# Designing a nanobody against a Streptomyces NAD(P)-binding domain

The binder covers a patch of largely hydrophobic strands, bordered by loops and by helices that carry polar and charged side chains. This surface belongs to an NAD(P)-binding domain-containing protein from Streptomyces, and the sequence used may be just one domain of it.

Target sequence: MTTVTLLHPGAMGAEVGAQAHRAGTRVLHVPTGRGSASVERARKAGLEAAESLGSALAVSDLVLSICPPHAAEDVAREVLEHAFTGVYVEANAISPDRALRIDAACRERGVVMVDGSIIGAPPPPDRTAPRGST

Starting nanobody (VHH), 119 residues: QVQLVESGGGLVQAGGSLRLSCGASGTSIIPIYNGWYRQASGKQRELVASITNADTTVYADSVKGRFTISRDNAKNTVYLQMNSLKPEDTAVYYCKAILFEGGQFSSYWGQGTQVTVSS

Co-folded model of the target and the binder:
């Protein structure tokens, strides 16, 4: 079973996390210091609450960063302040310059940044909307 | 069922070379991440080299200039070329892959291959 720390369950993050959870991924969130709306979205999405960022990172195969673009560097910095040497999936709509800064910071700490452009909004469950093959 | 199988380990004299291979079976999906890790006796597993689906590579400082990671997507195989080997490189080497498909993240480890560098 693959374990992911999701930072953070905003509207998009919770939807992506819920899809991953339904598909068989263990998805953690860190409720400490987050508002009640964030915690409620995580609960409805079926995400597992971690006691701290440190405890979540210790059991995770990767971090998935989904947050407002202006928060992306702060989220990365918080992760990098821990002894995390795993994979950091940067899935935010950020400028190339901001992405390069996050990548550089990750490299300094032995963390591998993956461009999360392959991560999209999960499709709704719907028998009337099959995927096209053309 | 996805499986990673390492090969190419063995005994080599200091200054020698080895090429490790990690073949993935049971999937045609190109991993978003491939990594080589090593664990020496009594130590924690450490990242040695990694490559992403965008061919971005990262190396541990201890192996820069001596080791090269590469990938053959047609064979779904990742390689670690290890040159100028030192006794300090002695460890069990593991490959790791992370896949993203159908909204799911999946992580796989190989069983490991022993590399022993004699002085």
């Amino acid at each position: 079973m693959t374990t992911v720390t999701l930072l953070h369950p905003g509207a998009m993050g919770a939807e992506v996390g819920a899809q991953a959870h339904r598909a068989g991924t263990r998805v953690l969130h860190v409720p400490t210091g987050r508002g009640s709306a964030s915690v409620e979205r995580a609960r409805k999405a079926g995400l597992e609450a971690a006691e701290s960022l440190g405890s979540a990172l210790a059991v995770s195969d990767l971090v998935l960063s989904i947050c407002p673009p202006h928060a992306a560097e702060d989220v990365a910095r918080e992760v990098l302040e821990h002894a995390f040497t795993g994979v950091y999936v940067e899935a935010n709509a950020i400028s190339p310059d901001r992405a390069l800064r996050i990548d550089a910071a990750c490299r300094e700490r032995g963390v591998v940044m993956v461009d999360g452009s392959i991560i999209g909004a999960p499709p709704p469950p719907d028998r009337t909307a099959p995927r096209g093959s053309t | 069922q996805v499986q990673l199988v390492e090969s190419g380990g063995g005994l080599v004299q200091a200054g020698g070379s080895l090429r490790l291979s990690c073949g993935a079976s049971g999937t045609s999906i190109i991993p978003i991440y491939n990594g080589w890790y090593r664990q020496a006796s009594g130590k924690q597993r450490e990242l040695v080299a990694s490559i992403t689906n965008a061919d971005t590579t990262v190396y541990a400082d201890s192996v820069k200039g001596r080791f090269t990671i590469s990938r053959d997507n047609a064979k779904n195989t990742v390689y670690l070329q290890m040159n100028s080997l030192k006794p300090e490189d002695t460890a069990v080497y593991y490959c790791k892959a992370i896949l993203f498909e159908g909204g799911q993240f999946s992580s796989y480890w190989g069983q490991g291959t022993q590399v022993t560098v004699s002085s």

Residues are numbered sequentially along each chain, not by an antibody scheme. No binder here has been made or tested; all structures and binding outcomes are computed.

In the starting model, the binder's CDR1 and CDR2 loops lie over target Val112 and Val114, with CDR2 reaching target Arg107. CDR3 runs across target Leu62 and Ile119 toward the target's N-terminus. Each round makes one or more replacements in the template, meaning the best design so far, and is judged against it.

## Round 1: Thr57→Val and Ile98→Arg

For the variant with Thr57→Val and Ile98→Arg, predicted affinity declines sharply. No reliable pose emerges, so only the old contacts can guide us. In CDR2, Thr57 hydrogen-bonds through its backbone to target Arg107, while Ile98 in CDR3 rests against target Leu62 and Val87. Putting a charge against those hydrophobic residues is plausibly costly, though the two replacements cannot be separated. The starting design remains the template.

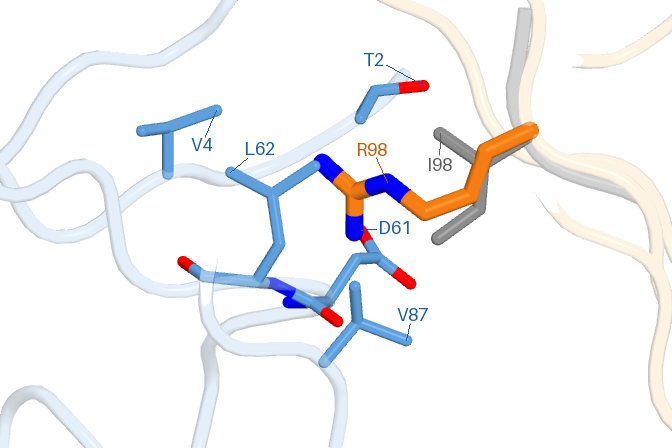
Ile98→Arg, laid onto the earlier design's pose near target Asp61, Leu62 and Val87, with the old side chain gray, the new one orange and target residues blue. Here and below, any dashes link polar atoms that lie close in one sampled model; the text goes by what most predictions agree on, which may be fewer bonds.

## Round 2: Gln104→Lys and Ser107→Ala

Two changes are made to CDR3, Gln104→Lys and Ser107→Ala, and the predicted outcome is better binding. Gln104 touches target Ala23 and hydrogen-bonds to its backbone. Lysine gives up that bond but lies along both Ala23 and Gly24 of the target. Ala107 keeps the backbone hydrogen bond to target Thr2, while its packing shifts from that residue to target Asp61. Snugger packing may outweigh the lost bond, although neither replacement can claim the credit alone. Both enter the template.

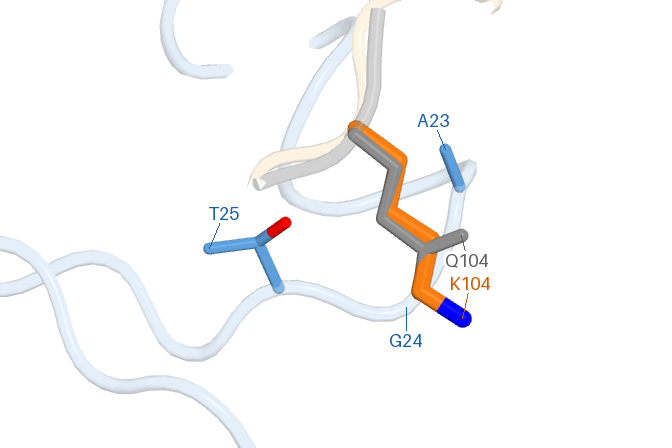
Gln104→Lys beside target Ala23, Gly24 and Thr25.

## Round 3: Gly103→Phe

Binding is modelled for Gly103→Phe, which neither helps nor hurts. The glycine, in CDR3, only grazes the helix bearing target Gln19, Ala20 and Ala23. The new ring meets target Val16 and Gln19, and binder Ile32 and Phe100 pick up target Ile118. Added contact evidently need not bring a predicted gain, and the template keeps glycine.

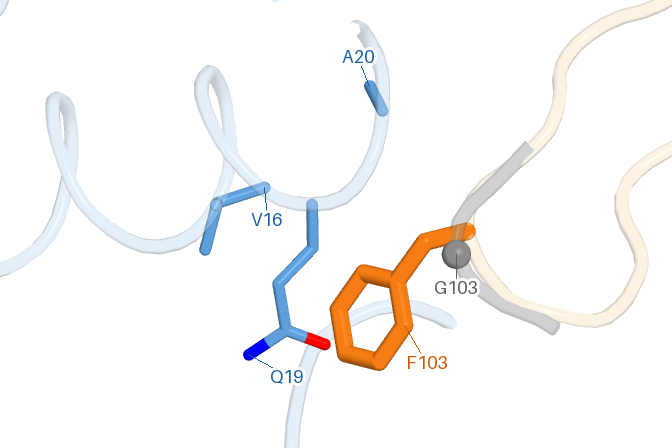
Gly103→Phe beside target Val16, Gln19 and Ala20.

## Round 4: Asn53→Leu, Phe105→Leu and Ser106→Thr

With Asn53→Leu, Phe105→Leu and Ser106→Thr, we'd expect binding to be much weaker than the template's. The variant cannot be placed with confidence. In the template, Asn53 and Ser106 hardly reach the target, whereas Phe105 sits among target Val4, Leu62, Leu64 and Ile119. Leucine is also hydrophobic, but may be too small to fill that space as a ring does. None of the three is kept.

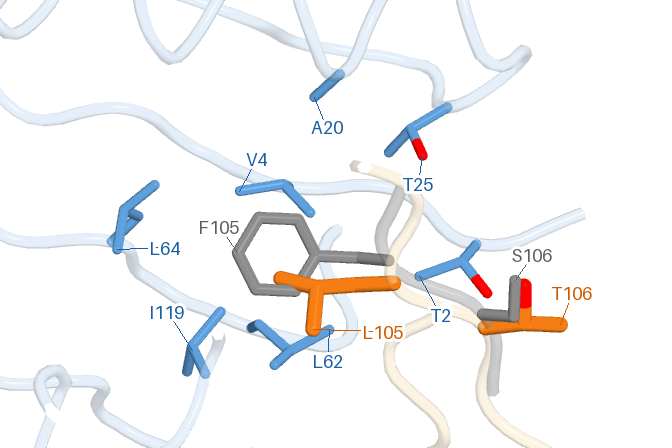
Phe105→Leu and Ser106→Thr near target Thr2, Val4, Leu62, Leu64 and Ile119.

## Round 5: Phe100→Tyr and Ser106→Val

Under Phe100→Tyr and Ser106→Val, predicted binding is severely impaired. Phe100 in CDR3 leans on target Ile119, and tyrosine reaches target Ile118 as well. Val106, like serine, just brushes target Thr2. Elsewhere, binder Thr52 and Val58 gain packing, and binder Lys96 forms a salt bridge with target Asp61. These contacts do not explain the decline. The template stands.

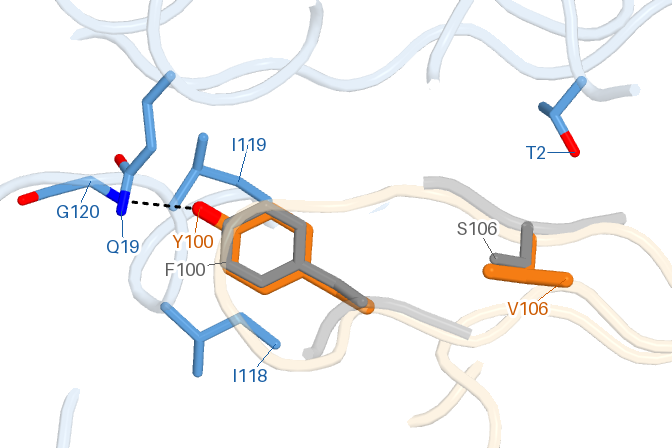
Phe100→Tyr and Ser106→Val near target Thr2, Ile118 and Ile119.

## Round 6: Thr57→Met, Phe100→Leu and Ser106→Ile

With Thr57→Met, Phe100→Leu and Ser106→Ile, the binder is predicted to hold the target far less firmly. There is no trustworthy pose to inspect. Thr57 and Ser106 make only glancing contact in the template, while leucine removes the ring that covers target Ile119. Notice also that threonine, valine and isoleucine at binder position 106 all branch next to the backbone. That could strain CDR3, but each comes with other replacements. The variant is set aside.

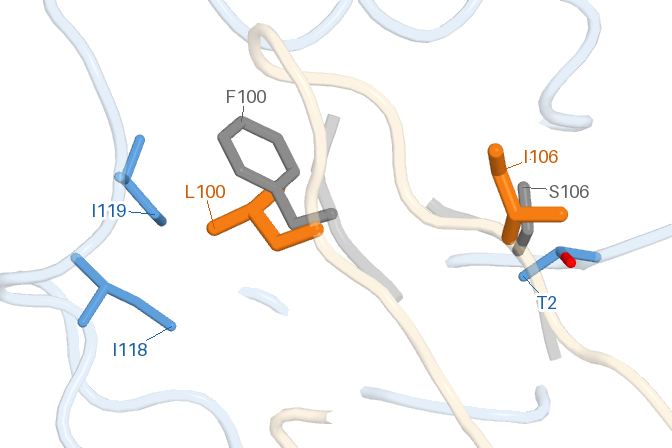
Phe100→Leu and Ser106→Ile near target Thr2, Ile118 and Ile119.

## Round 7: Phe100→Tyr and Phe105→Ser

For the variant with Phe100→Tyr and Phe105→Ser, computed affinity falls steeply. Tyr100 still touches target Ile119. Ser105 hydrogen-bonds to target Thr2 and Thr25, but loses all the ring's packing against target Val4, Leu62, Leu64 and Ile119. Next door, binder Lys104 comes away from target Ala23 and Gly24. Polar bonds seem a poor exchange for a filled hydrophobic pocket, although Tyr100 may share the blame. Neither replacement is retained.

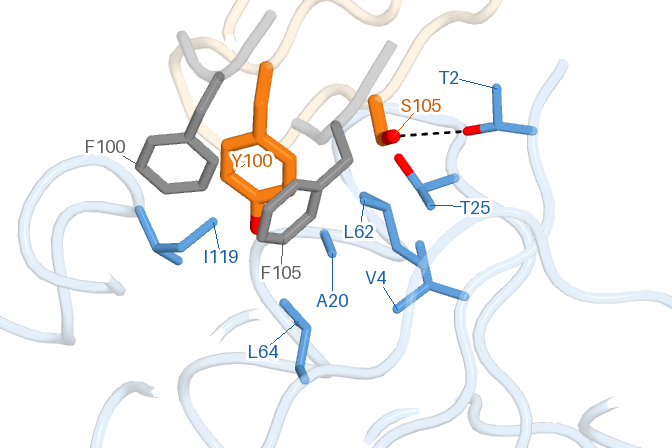
Phe105→Ser and Phe100→Tyr near target Thr2, Val4, Thr25, Leu62, Leu64 and Ile119.

## Round 8: Thr52→Asn, Asn53→Pro and Thr56→Arg

CDR2 receives Thr52→Asn, Asn53→Pro and Thr56→Arg, and the result is an improvement in predicted binding. Thr52 rests on target Val114, whereas asparagine packs against target Val112 and hydrogen-bonds to the backbone of target Met113. An exposed strand backbone is a natural partner for an amide.

The other two positions start with little contact. Pro53 now meets target Ile118, and Arg56 forms a salt bridge with target Asp103, though it also approaches the positive charge of target Arg107. Binder Ile32 shifts from target Val114 to Ile118. Any of these could contribute, and all three replacements join the template.

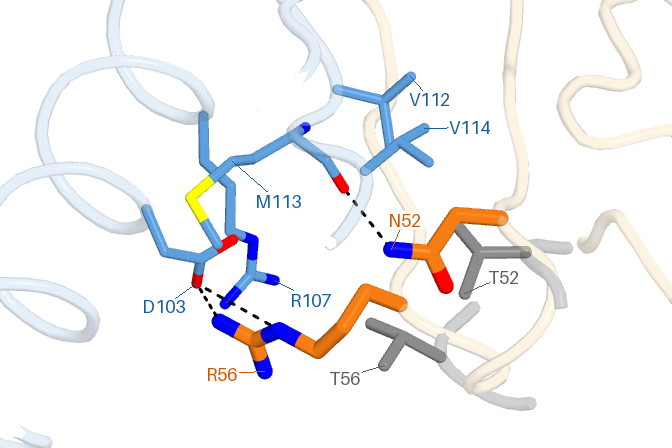
Thr52→Asn and Thr56→Arg near target Asp103, Arg107, Val112, Met113 and Val114.

## Round 9: Thr57→Ala, Leu99→Ile and Gly103→Phe

Modelling finds that Thr57→Ala, Leu99→Ile and Gly103→Phe together make little difference to binding. Ala57 keeps the hydrogen bond to target Arg107, which uses the binder's backbone and so needs no threonine side chain. Binder position 99 has no lasting target contact either way. Phe103 again reaches target Gln19 without evident benefit. The template is unchanged.

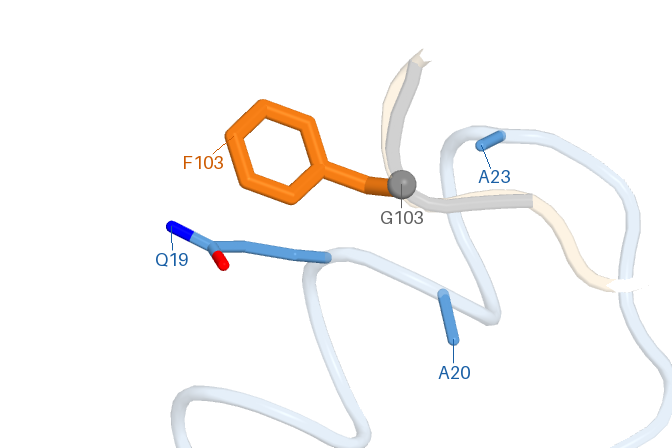
Gly103→Phe beside target Gln19, Ala20 and Ala23.

## Round 10: Arg56→Tyr

For Arg56→Tyr, we'd expect weaker binding than the template's. Tyrosine lies against target Asp103 in place of the salt bridge, and the like-charge pairing with target Arg107 disappears too. A broad, rigid ring may fit this charged helix face less well than a flexible arginine. Arg56 stays.

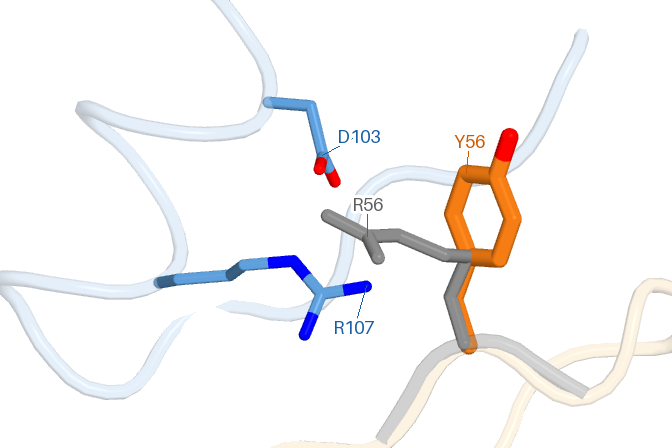
Arg56→Tyr beside target Asp103 and Arg107.

## Round 11: Asn52→Ser and Arg56→Asn

Predicted binding is preserved under Asn52→Ser and Arg56→Asn. Ser52 only skims the target strand, losing asparagine's packing on target Val112 and its bond to the backbone of target Met113. Asn56 now supplies a hydrogen bond to that same backbone, which may compensate. The salt bridge is gone, so it appears dispensable in this combination. With no gain, the template stays as it is.

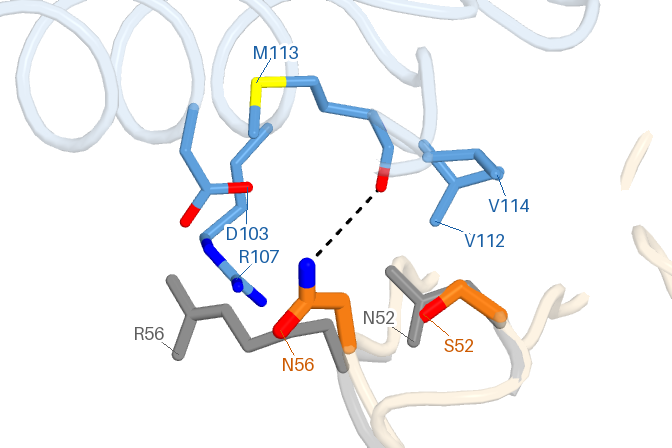
Arg56→Asn and Asn52→Ser near target Asp103, Arg107, Val112 and Met113.

## Round 12: Gly103→Tyr, Lys104→Pro and Phe105→Tyr

With Gly103→Tyr, Lys104→Pro and Phe105→Tyr, the binder's modelled hold on the target is much looser. No dependable pose is found. In the template, this stretch packs against target Ala23 and Gly24, bonds through its backbone to target Thr2 and Thr25, and fills the pocket by target Leu62. Proline could distort that backbone, and Tyr105 could bury an unpartnered hydroxyl, but both are conjectures. All three are dropped.

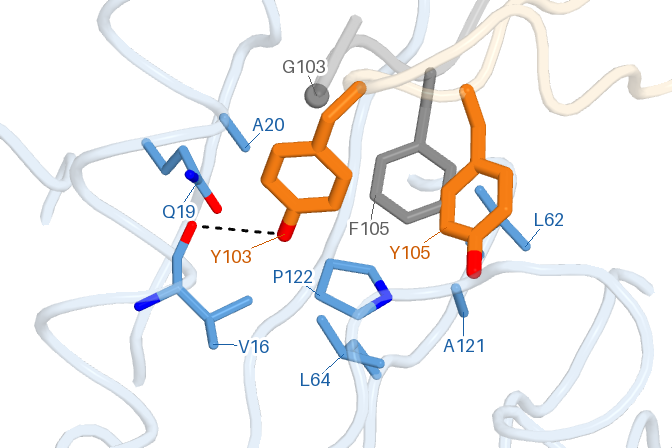
Phe105→Tyr and Gly103→Tyr near target Val16, Gln19, Ala20, Leu62 and Leu64.

## Round 13: Arg56→Trp

For the Arg56→Trp variant, predicted affinity drops heavily. Tryptophan presses against target Asp103 and Arg107, with no salt bridge. It is larger than tyrosine and fares worse, while small Asn56 is tolerated alongside Ser52. This suggests that aromatic bulk is more of a problem here than the missing charge. The template keeps arginine.

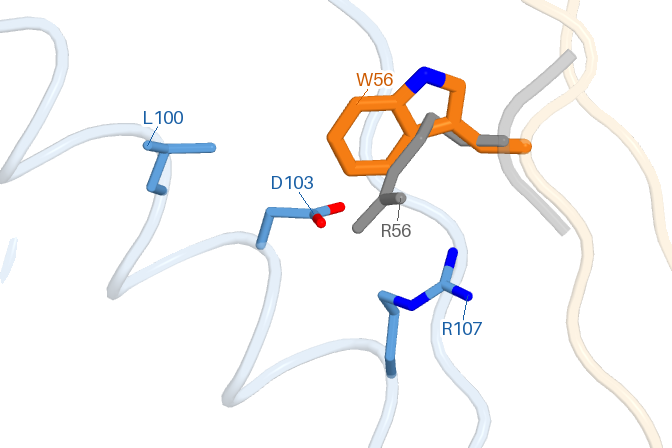
Arg56→Trp beside target Leu100, Asp103 and Arg107.

## Round 14: Val58→Ala

The binder receives Val58→Ala in CDR2, and the computed outcome is stronger binding. Valine touches target Arg107, Gly110 and Val112. Alanine keeps all three and adds target Val111. The binder's framework also engages: Tyr37 and Leu47 pack against target Thr85, and Tyr37 hydrogen-bonds to its backbone. The smaller side chain probably lets this face of the nanobody settle closer. Ala58 enters the template.

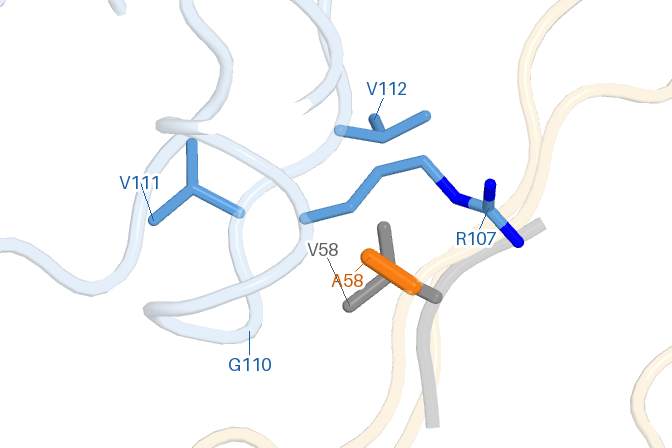
Val58→Ala beside target Arg107, Gly110, Val111 and Val112.

## Round 15: Arg56→Thr, Thr57→Ala and Leu99→Ile

Evaluated together, Arg56→Thr, Thr57→Ala and Leu99→Ile leave predicted binding about level. Thr56 packs against target Arg107 and Val112, giving up both the salt bridge and the nearby like charge, effects that may roughly cancel. Ala57 slips from a backbone bond with target Arg107 to a faint touch, and Ile99, like leucine, makes no consistent contact. The template is retained.

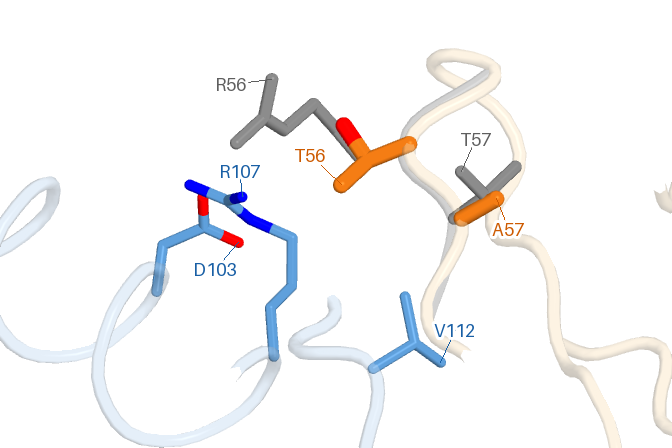
Arg56→Thr and Thr57→Ala near target Asp103, Arg107 and Val112.

## Round 16: Ile32→Leu, Asn52→Val and Tyr59→Ser

With Ile32→Leu, Asn52→Val and Tyr59→Ser, binding is expected to be weaker than the template's. Leu32 in CDR1 keeps target Ile118 and adds target Val114. Val52 also moves onto target Val114, leaving target Val112 and the bond to target Met113, which binder Arg56 takes over. Ser59 loses tyrosine's light touch on target Arg107 and Gly110. The framework contacts with target Thr85 vanish, which may account for the decline, though no single replacement can be blamed. None is adopted.

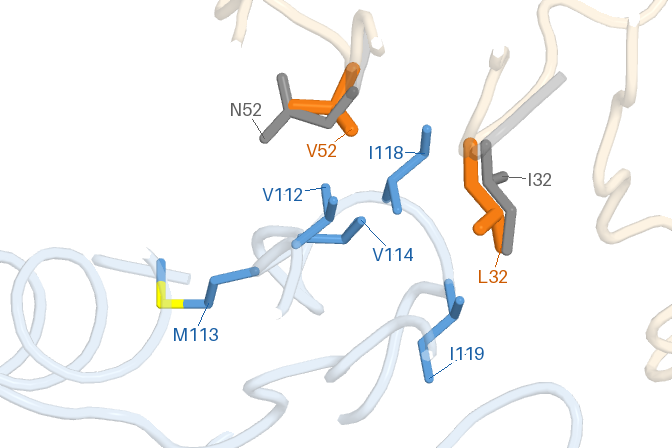
Asn52→Val and Ile32→Leu near target Val112, Met113, Val114 and Ile118.

## Round 17: Ser50→Ile and Thr57→Asp

Predicted binding under Ser50→Ile and Thr57→Asp is greatly impaired. Ile50 extends serine's contact with target Val112 to target Val111, and Asp57 adds a salt bridge to the backbone bond with target Arg107. However, binder Tyr37 loses target Thr85, and binder Ala58 loses target Val112. The bulkier isoleucine may prop the surfaces apart, although the aspartate could also be at fault. Both are discarded.

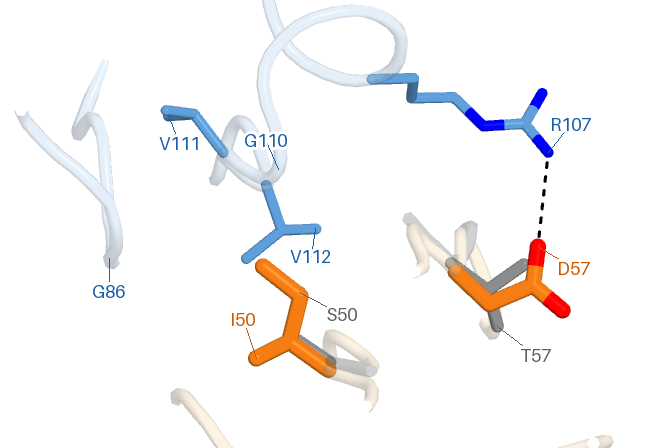
Ser50→Ile and Thr57→Asp near target Arg107, Val111 and Val112.

## The final design

The best design is the template from round 14, carrying Thr52→Asn, Asn53→Pro, Thr56→Arg, Val58→Ala, Gln104→Lys and Ser107→Ala. It is predicted to bind far better than the starting nanobody, and its interface is modelled with confidence.

Final sequence: QVQLVESGGGLVQAGGSLRLSCGASGTSIIPIYNGWYRQASGKQRELVASINPADRTAYADSVKGRFTISRDNAKNTVYLQMNSLKPEDTAVYYCKAILFEGGKFSAYWGQGTQVTVSS

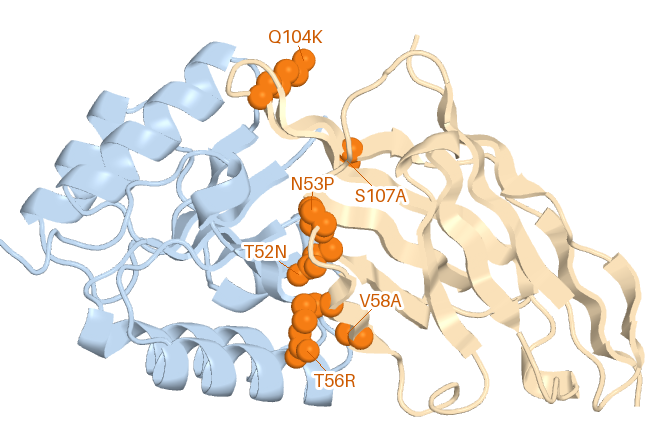
The whole final complex, with the target pale blue, the binder pale orange and side chains that differ from the start shown as orange spheres.

## What this target wants from a binder

In CDR3, the predictions favor hydrophobic side chains: Phe105 among target Val4, Leu62 and Ile119, Phe100 on target Ile119, and Ile98 on target Leu62. Around them, binder Lys104 lies along target Ala23 and Gly24, Lys96 pairs with target Asp61, and the backbone at positions 105 and 107 bonds to target Thr2. Every variant altering binder position 98, 100, 105 or 106 fares much worse, though always with other replacements present.

In CDR2, the predictions favor a close fit. Binder position 58 prefers alanine to valine, apparently letting framework Tyr37 and Leu47 reach target Thr85, and position 50 seems best kept small. Binder Tyr33 covers target Val87 and Val112, while Ile32 and Pro53 cover target Ile118. An asparagine at binder position 52 or 56 can bond to the backbone of target Met113. Position 56 accepts arginine or, in the combinations tried, a small polar residue.

The models argue against aromatic rings at binder position 56 and, less certainly, against charge at 98, branched side chains at 106 and bulk at 50. They give little reason to add contacts for their own sake, since a ring at binder position 103 brings no predicted gain.